# Fitting a minibinder to an SCP2 domain

The surface this binder covers is mostly helical, a patch of hydrophobic side chains mixed with charged ones. It belongs to an SCP2 domain-containing protein from unclassified Alphaproteobacteria. All the structures and binding outcomes here are computed, with no experiment behind them.

Target: MDKMSHVITHCIEQLPGLVNGNPQLVWRGRFLNTTFLMKIDSRPYYVTIKEGRIEDIQSGPALLRSWSFAVKASTQAWLKHWETFPEPGWHDIFSMAKTGQASIEGDLHPLMANLRYVKEVLAAPRAMIGG

Starting binder: ELRFELKDKDSNTIVYRASDSIGDNEDEVEYYDLEKLPPGDYSLTVFSTVDGKEYTVTYDLEIDKEQILQFDIEMLLYLLEKYQ

Backbone model:
């Protein structure tokens, strides 16, 4: 638990740098302005995107915090998704959702409008964990 | 077989349609990039035919500024299962 939680926390801490430091990725998401929820087991992370840059990530209790869409999965599921070459079924958030390993909730419009961007953001920790 | 249509609800016209085969060995996700769509109300209808039976789902979309829409086969399959 503690080791995997540390890996997750570190990945989230690095996420703004991984995204914002990639000009091609920022440009791809340049029209996206939203807050989405990335939930890892019971740990919510509210990721605020402004014009393709991660402006802020807030963690902790979320009684009244709004978000447009959410991607929720277990720590183990996220770590499998973040392998450099994920196995089939773990490579894509929708494949994970179809097998019950993730859930995708809320308004899918921002996701449809920025599909490549959002998938790349959620997969960005592969650059850290891959091996 | 998977098909989808995007309809502009204000003009009642189909502005995009495509089809694809399901289950091929692809390592990359193939994206369908629609050209910039004007603001308006749209509906996305996804059709799947399995063993001669057709399954459909329609998802409503509001576009408040000109933008490109993207789909891929994994997202379309998810919509079919989730929103029936």
């Amino acid at each position: 638990m503690d080791k995997m939680s540390h890996v997750i926390t570190h990945c989230i801490e690095q996420l703004p740098g991984l995204v914002n430091g990639n000009p091609q990725l920022v440009w791809r998401g340049r029209f996206l302005n939203t807050t989405f929820l990335m939930k890892i087991d019971s740990r919510p992370y509210y990721v605020t995107i402004k014009e393709g840059r991660i402006e802020d990530i807030q963690s902790g209790p979320a009684l009244l915090r709004s978000w447009s869409f959410a991607v929720k999965a277990s720590t183990q599921a996220w770590l499998k998704h973040w392998e450099t070459f994920p196995e089939p079924g773990w490579h894509d958030i929708f494949s994970m959702a179809k097998t019950g390993q993730a859930s995708i909730e809320g308004d899918l419009h921002p996701l449809m409008a920025n599909l490549r961007y959002v998938k790349e953001v959620l997969a960005a920790p592969r650059a850290m964990i891959g091996g | 077989e998977l098909r989808f249509e995007l309809k502009d609800k204000d003009s009642n016209t189909i502005v995009y349609r495509a089809s694809d085969s399901i289950g091929d060995n692809e390592d990359e996700v193939e994206y369908y990039d629609l050209e910039k769509l004007p603001p308006g109300d749209y509906s996305l209808t996804v059709f799947s035919t399995v063993d001669g039976k057709e399954y459909t789902v329609t998802y409503d979309l509001e576009i408040d500024k000109e933008q490109i829409l993207q789909f891929d086969i994994e997202m379309l399959l998810y919509l079919l299962e989730k929103y029936q």

The binder has 84 residues, and every residue named with a higher number is the target's. Each step mutates the reference, the best design so far, and only an improvement replaces it.

1. Binder Y78, on the helix, packs against target F94, A97 and I104 and hydrogen-bonds to the I104 backbone. How does Y78F affect binding? Prediction: negligibly. Phenylalanine loses the hydrogen bond but keeps the packing, so the ring probably matters more than the hydroxyl.

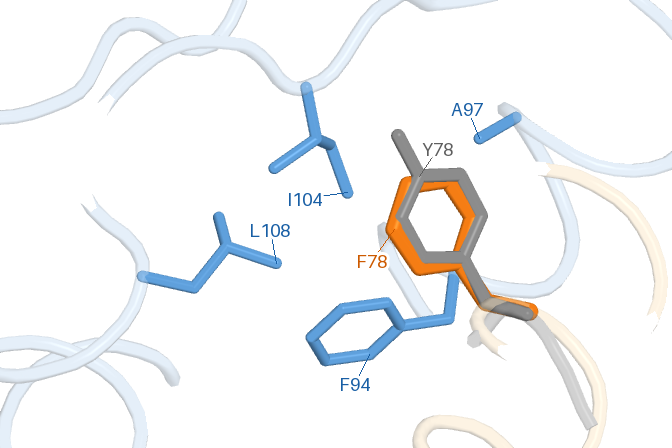
Y78F beside target F94, A97, I104 and L108, with the old side chain gray, the new one orange and target residues blue. Here and below, any dashes link polar atoms that lie close in one sampled model; the text counts only contacts that most of the models share.

2. Loop residue Q67 hydrogen-bonds to target H109. Does Q67E bind better or worse than the reference? Prediction: about the same. Glutamate keeps the bond and adds packing on H109, suggesting that either polar group suits this spot.

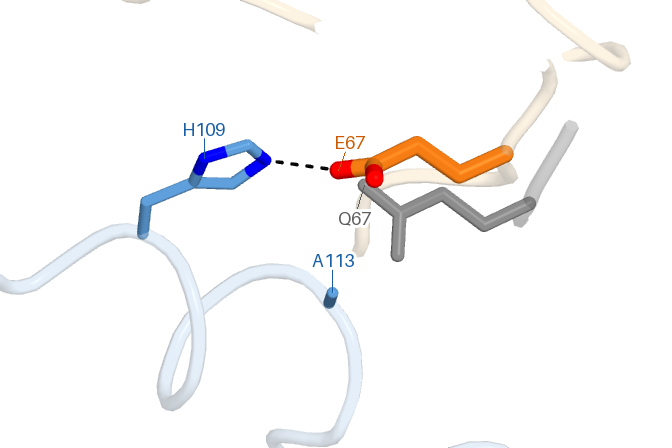
Q67E with target H109 and A113.

3. Loop residue Y31 rests on target L115 and R116. On one strand, Y59 touches L108 and M112, and L61 touches H109 and M112. If Y31Q, Y59N and L61K join Y78F, does binding drop? Prediction: yes. No reliable bound structure emerges. Making three packing residues polar plausibly leaves hydrophobic surface uncovered, though their effects can't be separated.

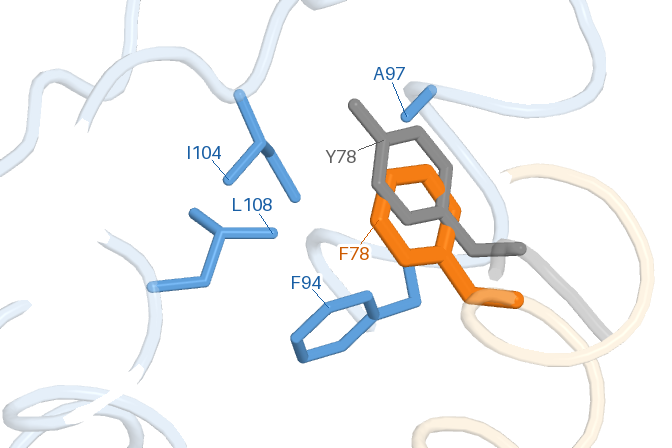
Y78F near target F94, A97, I104 and L108.

4. L61 lies against target H109 and M112, and Y78 against the F94 patch. Claim: L61R with Y78F makes a better binder. Agree or disagree? Prediction: disagree; it binds worse. The binder's placement is again uncertain. Since Y78F alone is neutral, arginine is the likely cause, perhaps because a charge is unwelcome beside M112.

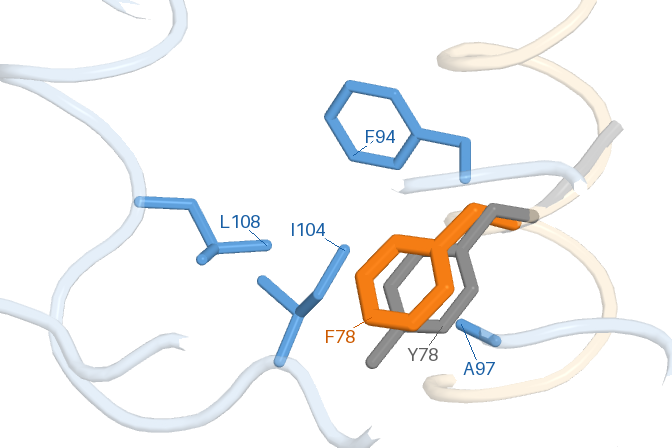
Y78F among target F94, A97, I104 and L108.

5. Strand residue I63 grazes target H109, while helix residue M75 packs on F94, M112 and L115. With I63L and M75F, does the binder hold on as well? Prediction: yes, and far better. Both keep their partners, although Y59 loses its hydrogen bond to the L108 backbone. A rigid ring may fill the hydrophobic patch better than methionine, but neither mutation is tested alone. This becomes the reference.

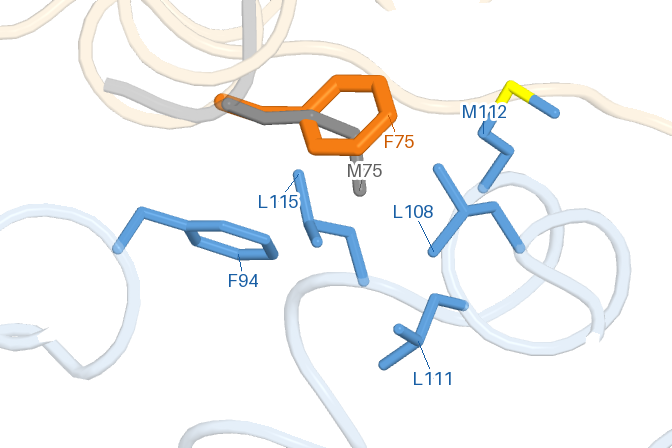
M75F with target F94, L108, L111, M112 and L115.

6. F71, on a strand, packs on target M112, and F75 on F94, M112 and L115. Do F71I and F75I together damage binding? Prediction: they do, severely. I75 keeps the same partners, but I71 only brushes M112 and L115. The smaller, branched side chains probably leave gaps that the rings filled.

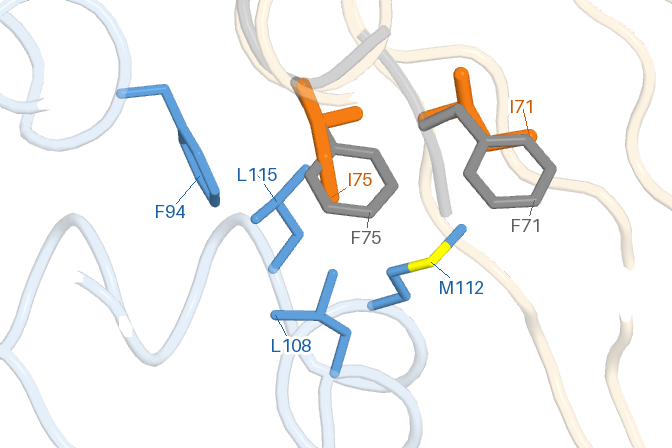
F71I and F75I against target F94, L108, M112 and L115.

7. Loop residue I68 makes only glancing contact with target A113. What is the impact of I68S? Prediction: positive. Serine touches A113 just as lightly, so the contacts don't explain the gain. S68 joins the reference.

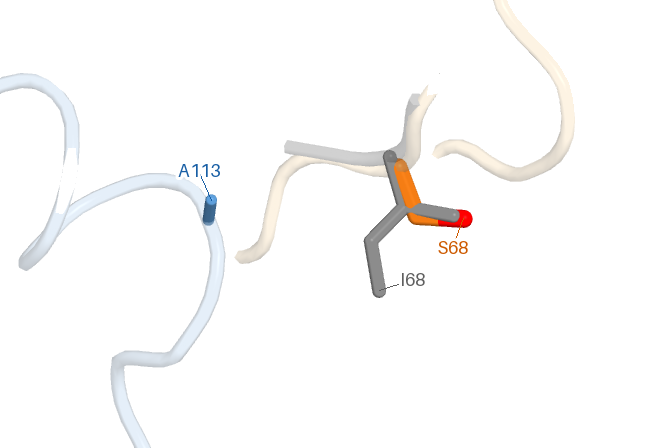
I68S next to target A113.

8. Helix residue E74 hydrogen-bonds to target S95 and forms a salt bridge with K98, but presses against the like-charged D92. Y78 still bonds to the I104 backbone. Is E74Y with Y78F better or worse than the reference? Prediction: worse. Y74 bonds to H91 and packs on H91 and D92, while F78 adds packing on I104 and L108. These contacts may not make up for the lost polar ones.

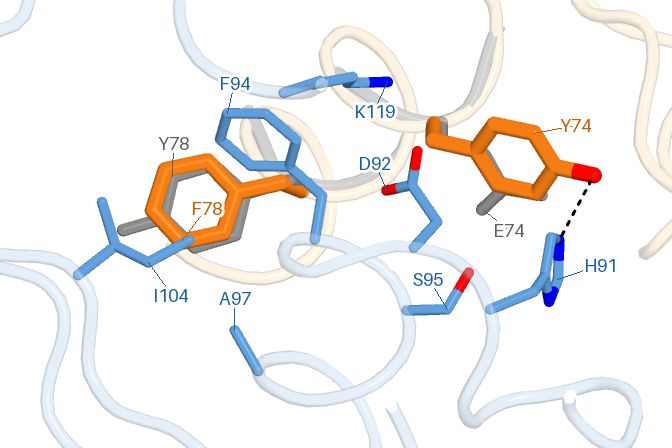
E74Y and Y78F with target H91, D92, F94, S95, A97 and I104.

9. Strand residue Q70 hydrogen-bonds to the target backbone at M112, L115 and R116. On the helix, E74 meets D92, S95 and K98, Y78 meets the F94 patch, and E81 packs on K98. Does binding fall with Q70E, E74T, Y78F and E81W? Prediction: no, it rises. E70 keeps its bonds and adds a salt bridge to R116, which binder D33 also bridges. T74 bonds to D92 and K119, F78 reaches L108, W81 lies on K98, and Y59 regains its backbone bond. Better charge matching may help, but no single mutation can be credited. All four are carried forward.

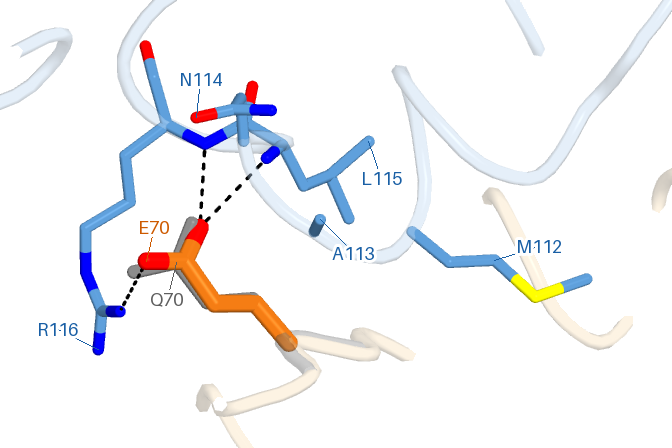
Q70E beside target M112, A113, N114, L115 and R116.

10. Y31 packs on target L115 and R116, strand residue L69 on M112 and A113, and F75 on the F94 patch. Helix residue L79 skims L108. Claim: Y31D, L69V, F75L and L79Y improve the binder. Agree? Prediction: no; it binds far worse. The complex can't be modelled with confidence. Shrinking three packing residues while enlarging a fourth may spoil the fit.

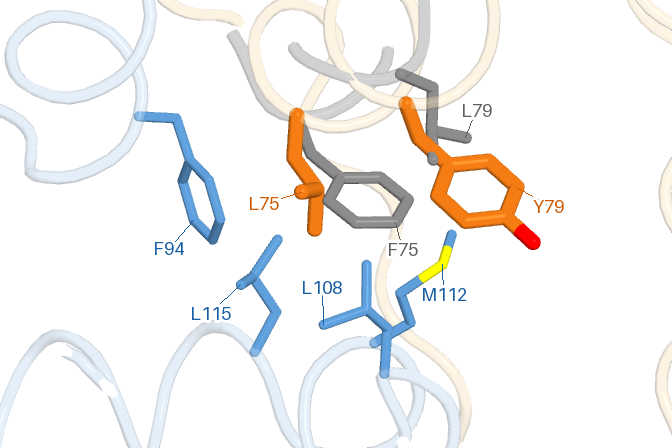
F75L and L79Y near target F94, L108, M112 and L115.

11. Loop residue E26 grazes target H91 and S95. On the strands, L63 packs on H109, and D33 and E70 pair with R116. Does the binder hold on as well with E26Q, D33E, L63M and E70A? Prediction: no, much less well. Q26 has no lasting contact, E33 and M63 keep theirs, and F78 leaves L108. A70 retains only the backbone bond to M112, making the missing glutamate the main suspect.

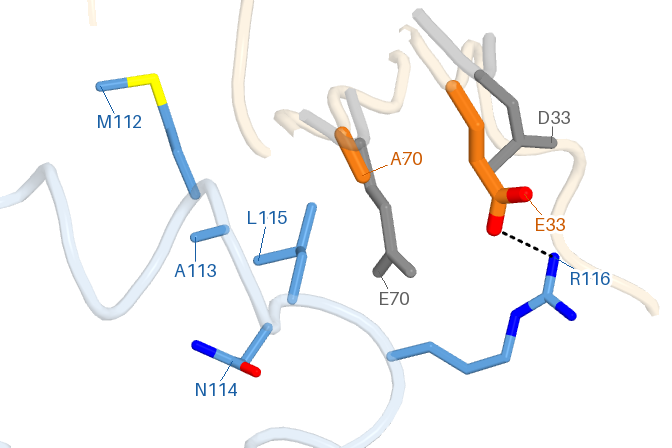
E70A and D33E with target M112, L115 and R116.

12. Loop residue D27 has no consistent contact with the target. Does D27T damage binding? Prediction: it doesn't; binding is stable. Threonine picks up packing on P88, apparently too peripheral to matter.

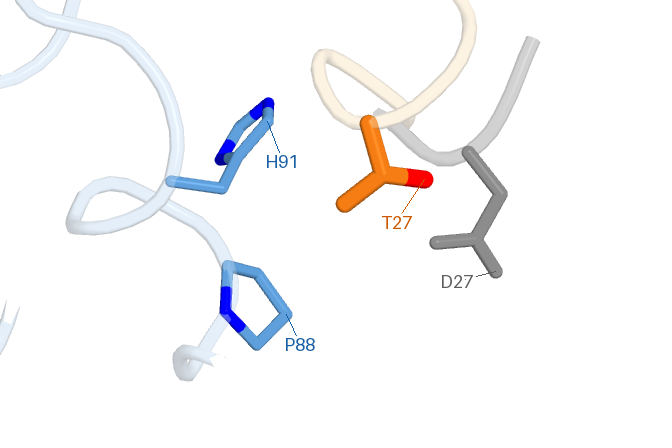
D27T near target P88 and H91.

13. T74 packs on target D92 and hydrogen-bonds to it and K119. What does T74Y do to binding? Prediction: very little. Tyrosine bonds to H91 instead and packs on H91 and D92, seemingly an even trade. That hints that threonine itself is not the main source of the gain in step 9.

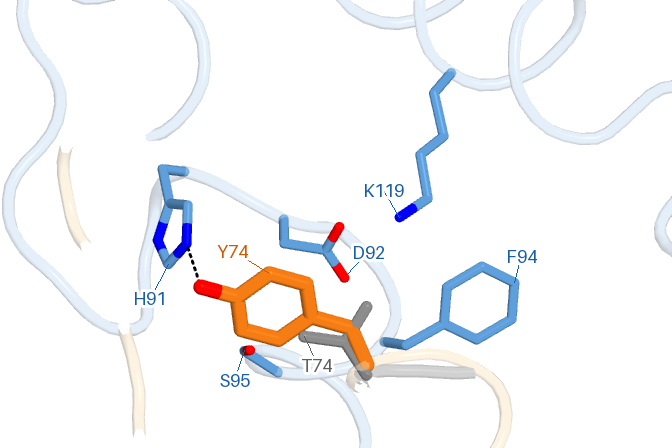
T74Y with target H91, D92 and K119.

14. E70 pairs with target R116, T74 bonds to D92 and K119, L79 skims L108, and W81 covers K98. Do E70F, T74Y, L79I and W81Q bind better or worse together? Prediction: far worse. F70 keeps the M112 bond and packs on A113 but loses its bonds to L115 and R116, and D33 loses its salt bridge too. Y74 reaches H91, while I79 and Q81 keep their partners. With T74Y neutral alone, the broken R116 network is a likely cause.

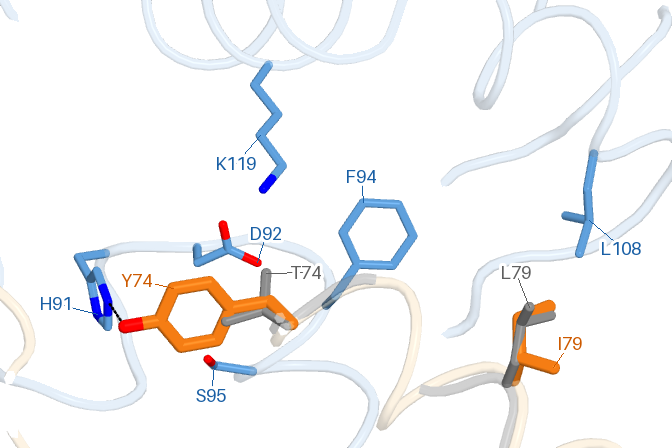
T74Y and L79I near target H91, D92, L108 and K119.

15. E26 lightly touches target H91 and S95, and T74 bonds to D92 and K119. Does binding drop with E26S and T74Y? Prediction: no, it stays level. S26 only brushes H91, and Y74 behaves as before, so the glutamate at 26 seems dispensable.

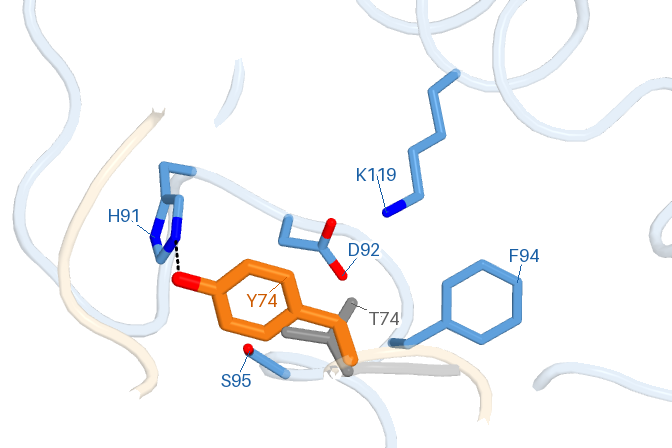
T74Y among target H91, D92, F94, S95 and K119.

16. L63 packs on target H109, E70 pairs with R116, F75 sits on the F94 patch, and helix residue Y83 touches L108. Claim: L63F, E70K, F75M and Y83W make a better binder. Agree? Prediction: no; it is far worse. No dependable binding geometry is found. Lysine could repel R116, and F75M undoes part of step 5, but the blame can't be divided.

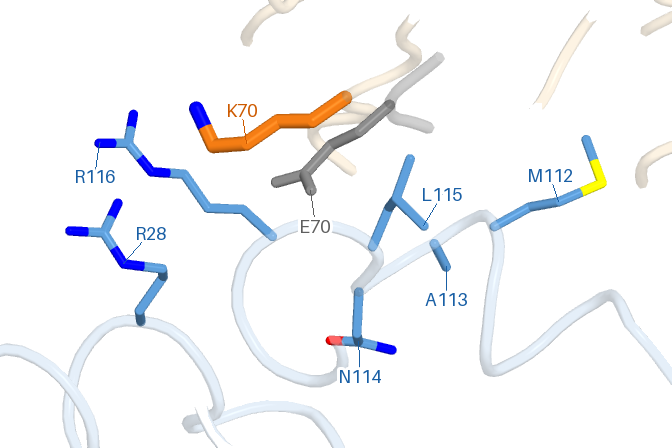
E70K near target M112, L115 and R116.

17. Y59 packs on target L108 and M112 and hydrogen-bonds to the L108 backbone. Does Y59R hold on as well? Prediction: yes, about as well. Arginine makes no persistent contact, while E70 gains packing on R116. The tyrosine evidently contributes less than its contacts suggest.

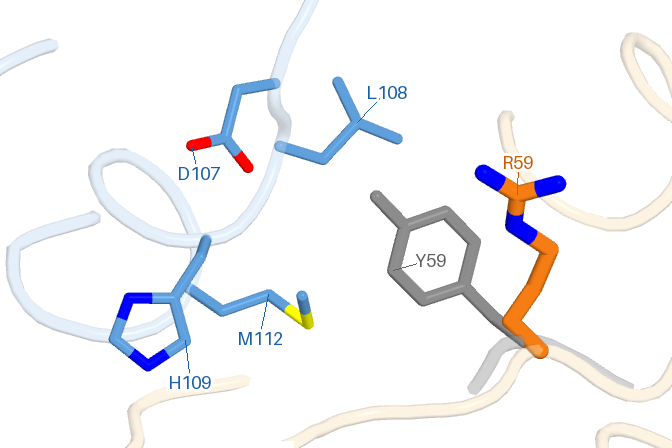
Y59R with target D107, L108, H109 and M112.

18. E70 bonds to the target backbone and bridges to R116, while T74 bonds to D92 and K119. Do E70D and T74Q damage binding? Prediction: they do, badly. D70 keeps the salt bridge and makes backbone-to-backbone bonds with M112 and L115, but loses the side-chain bonds to the L115 and R116 backbone. Q74 packs on D92 and F94 without hydrogen bonds, and F78 leaves L108. Aspartate may simply be too short, though T74Q could share the blame.

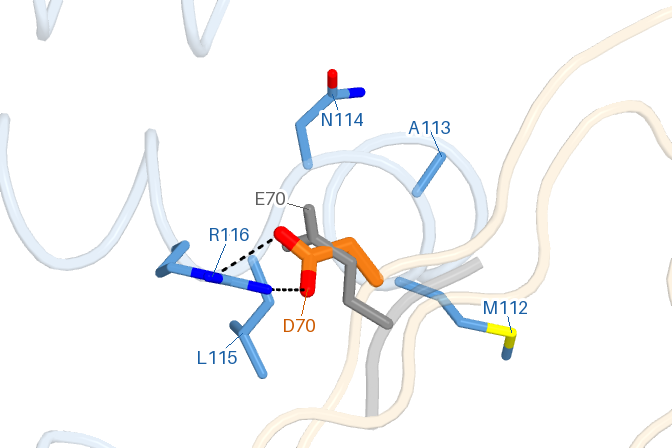
E70D beside target M112, A113, N114, L115 and R116.

The best design is the one from step 9, carrying I63L, I68S, Q70E, E74T, M75F, Y78F and E81W. It is predicted to bind far better than the start, with a confidently modelled interface.

Final binder: ELRFELKDKDSNTIVYRASDSIGDNEDEVEYYDLEKLPPGDYSLTVFSTVDGKEYTVTYDLELDKEQSLEFDITFLLFLLWKYQ

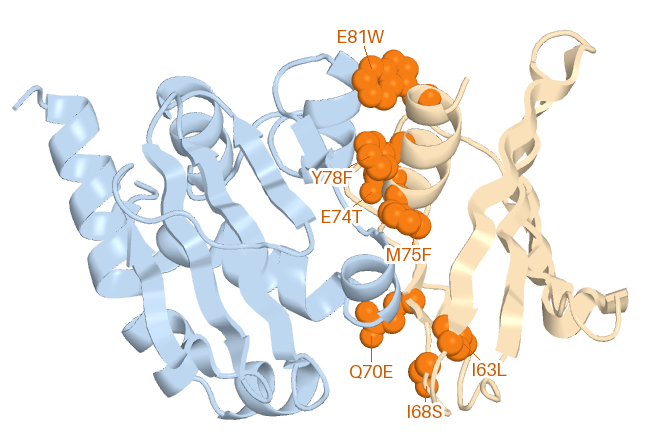
The final complex, with the target pale blue, the binder pale orange and side chains that differ from the start as orange spheres.

What does this target want? The predictions favor aromatic cover for its hydrophobic patch: binder F71 on M112, F75 on F94, M112 and L115, and a ring at 78 on F94, A97 and I104, with or without a hydroxyl. They also favor glutamate at 70, which reaches both the backbone and the charge of target R116. Binder D33 and D72 add salt bridges to R116 and K119, and serine is preferred to isoleucine at 68 for unclear reasons.

There is latitude at binder positions 26, 27, 59 and 67, and 74 takes threonine or tyrosine. The predictions argue against a positive charge at 61, smaller side chains in place of F71 and F75, and a short, bulky or positive replacement for E70. Those warnings all come from combined mutations, so they are firmer as patterns than as verdicts on any one substitution.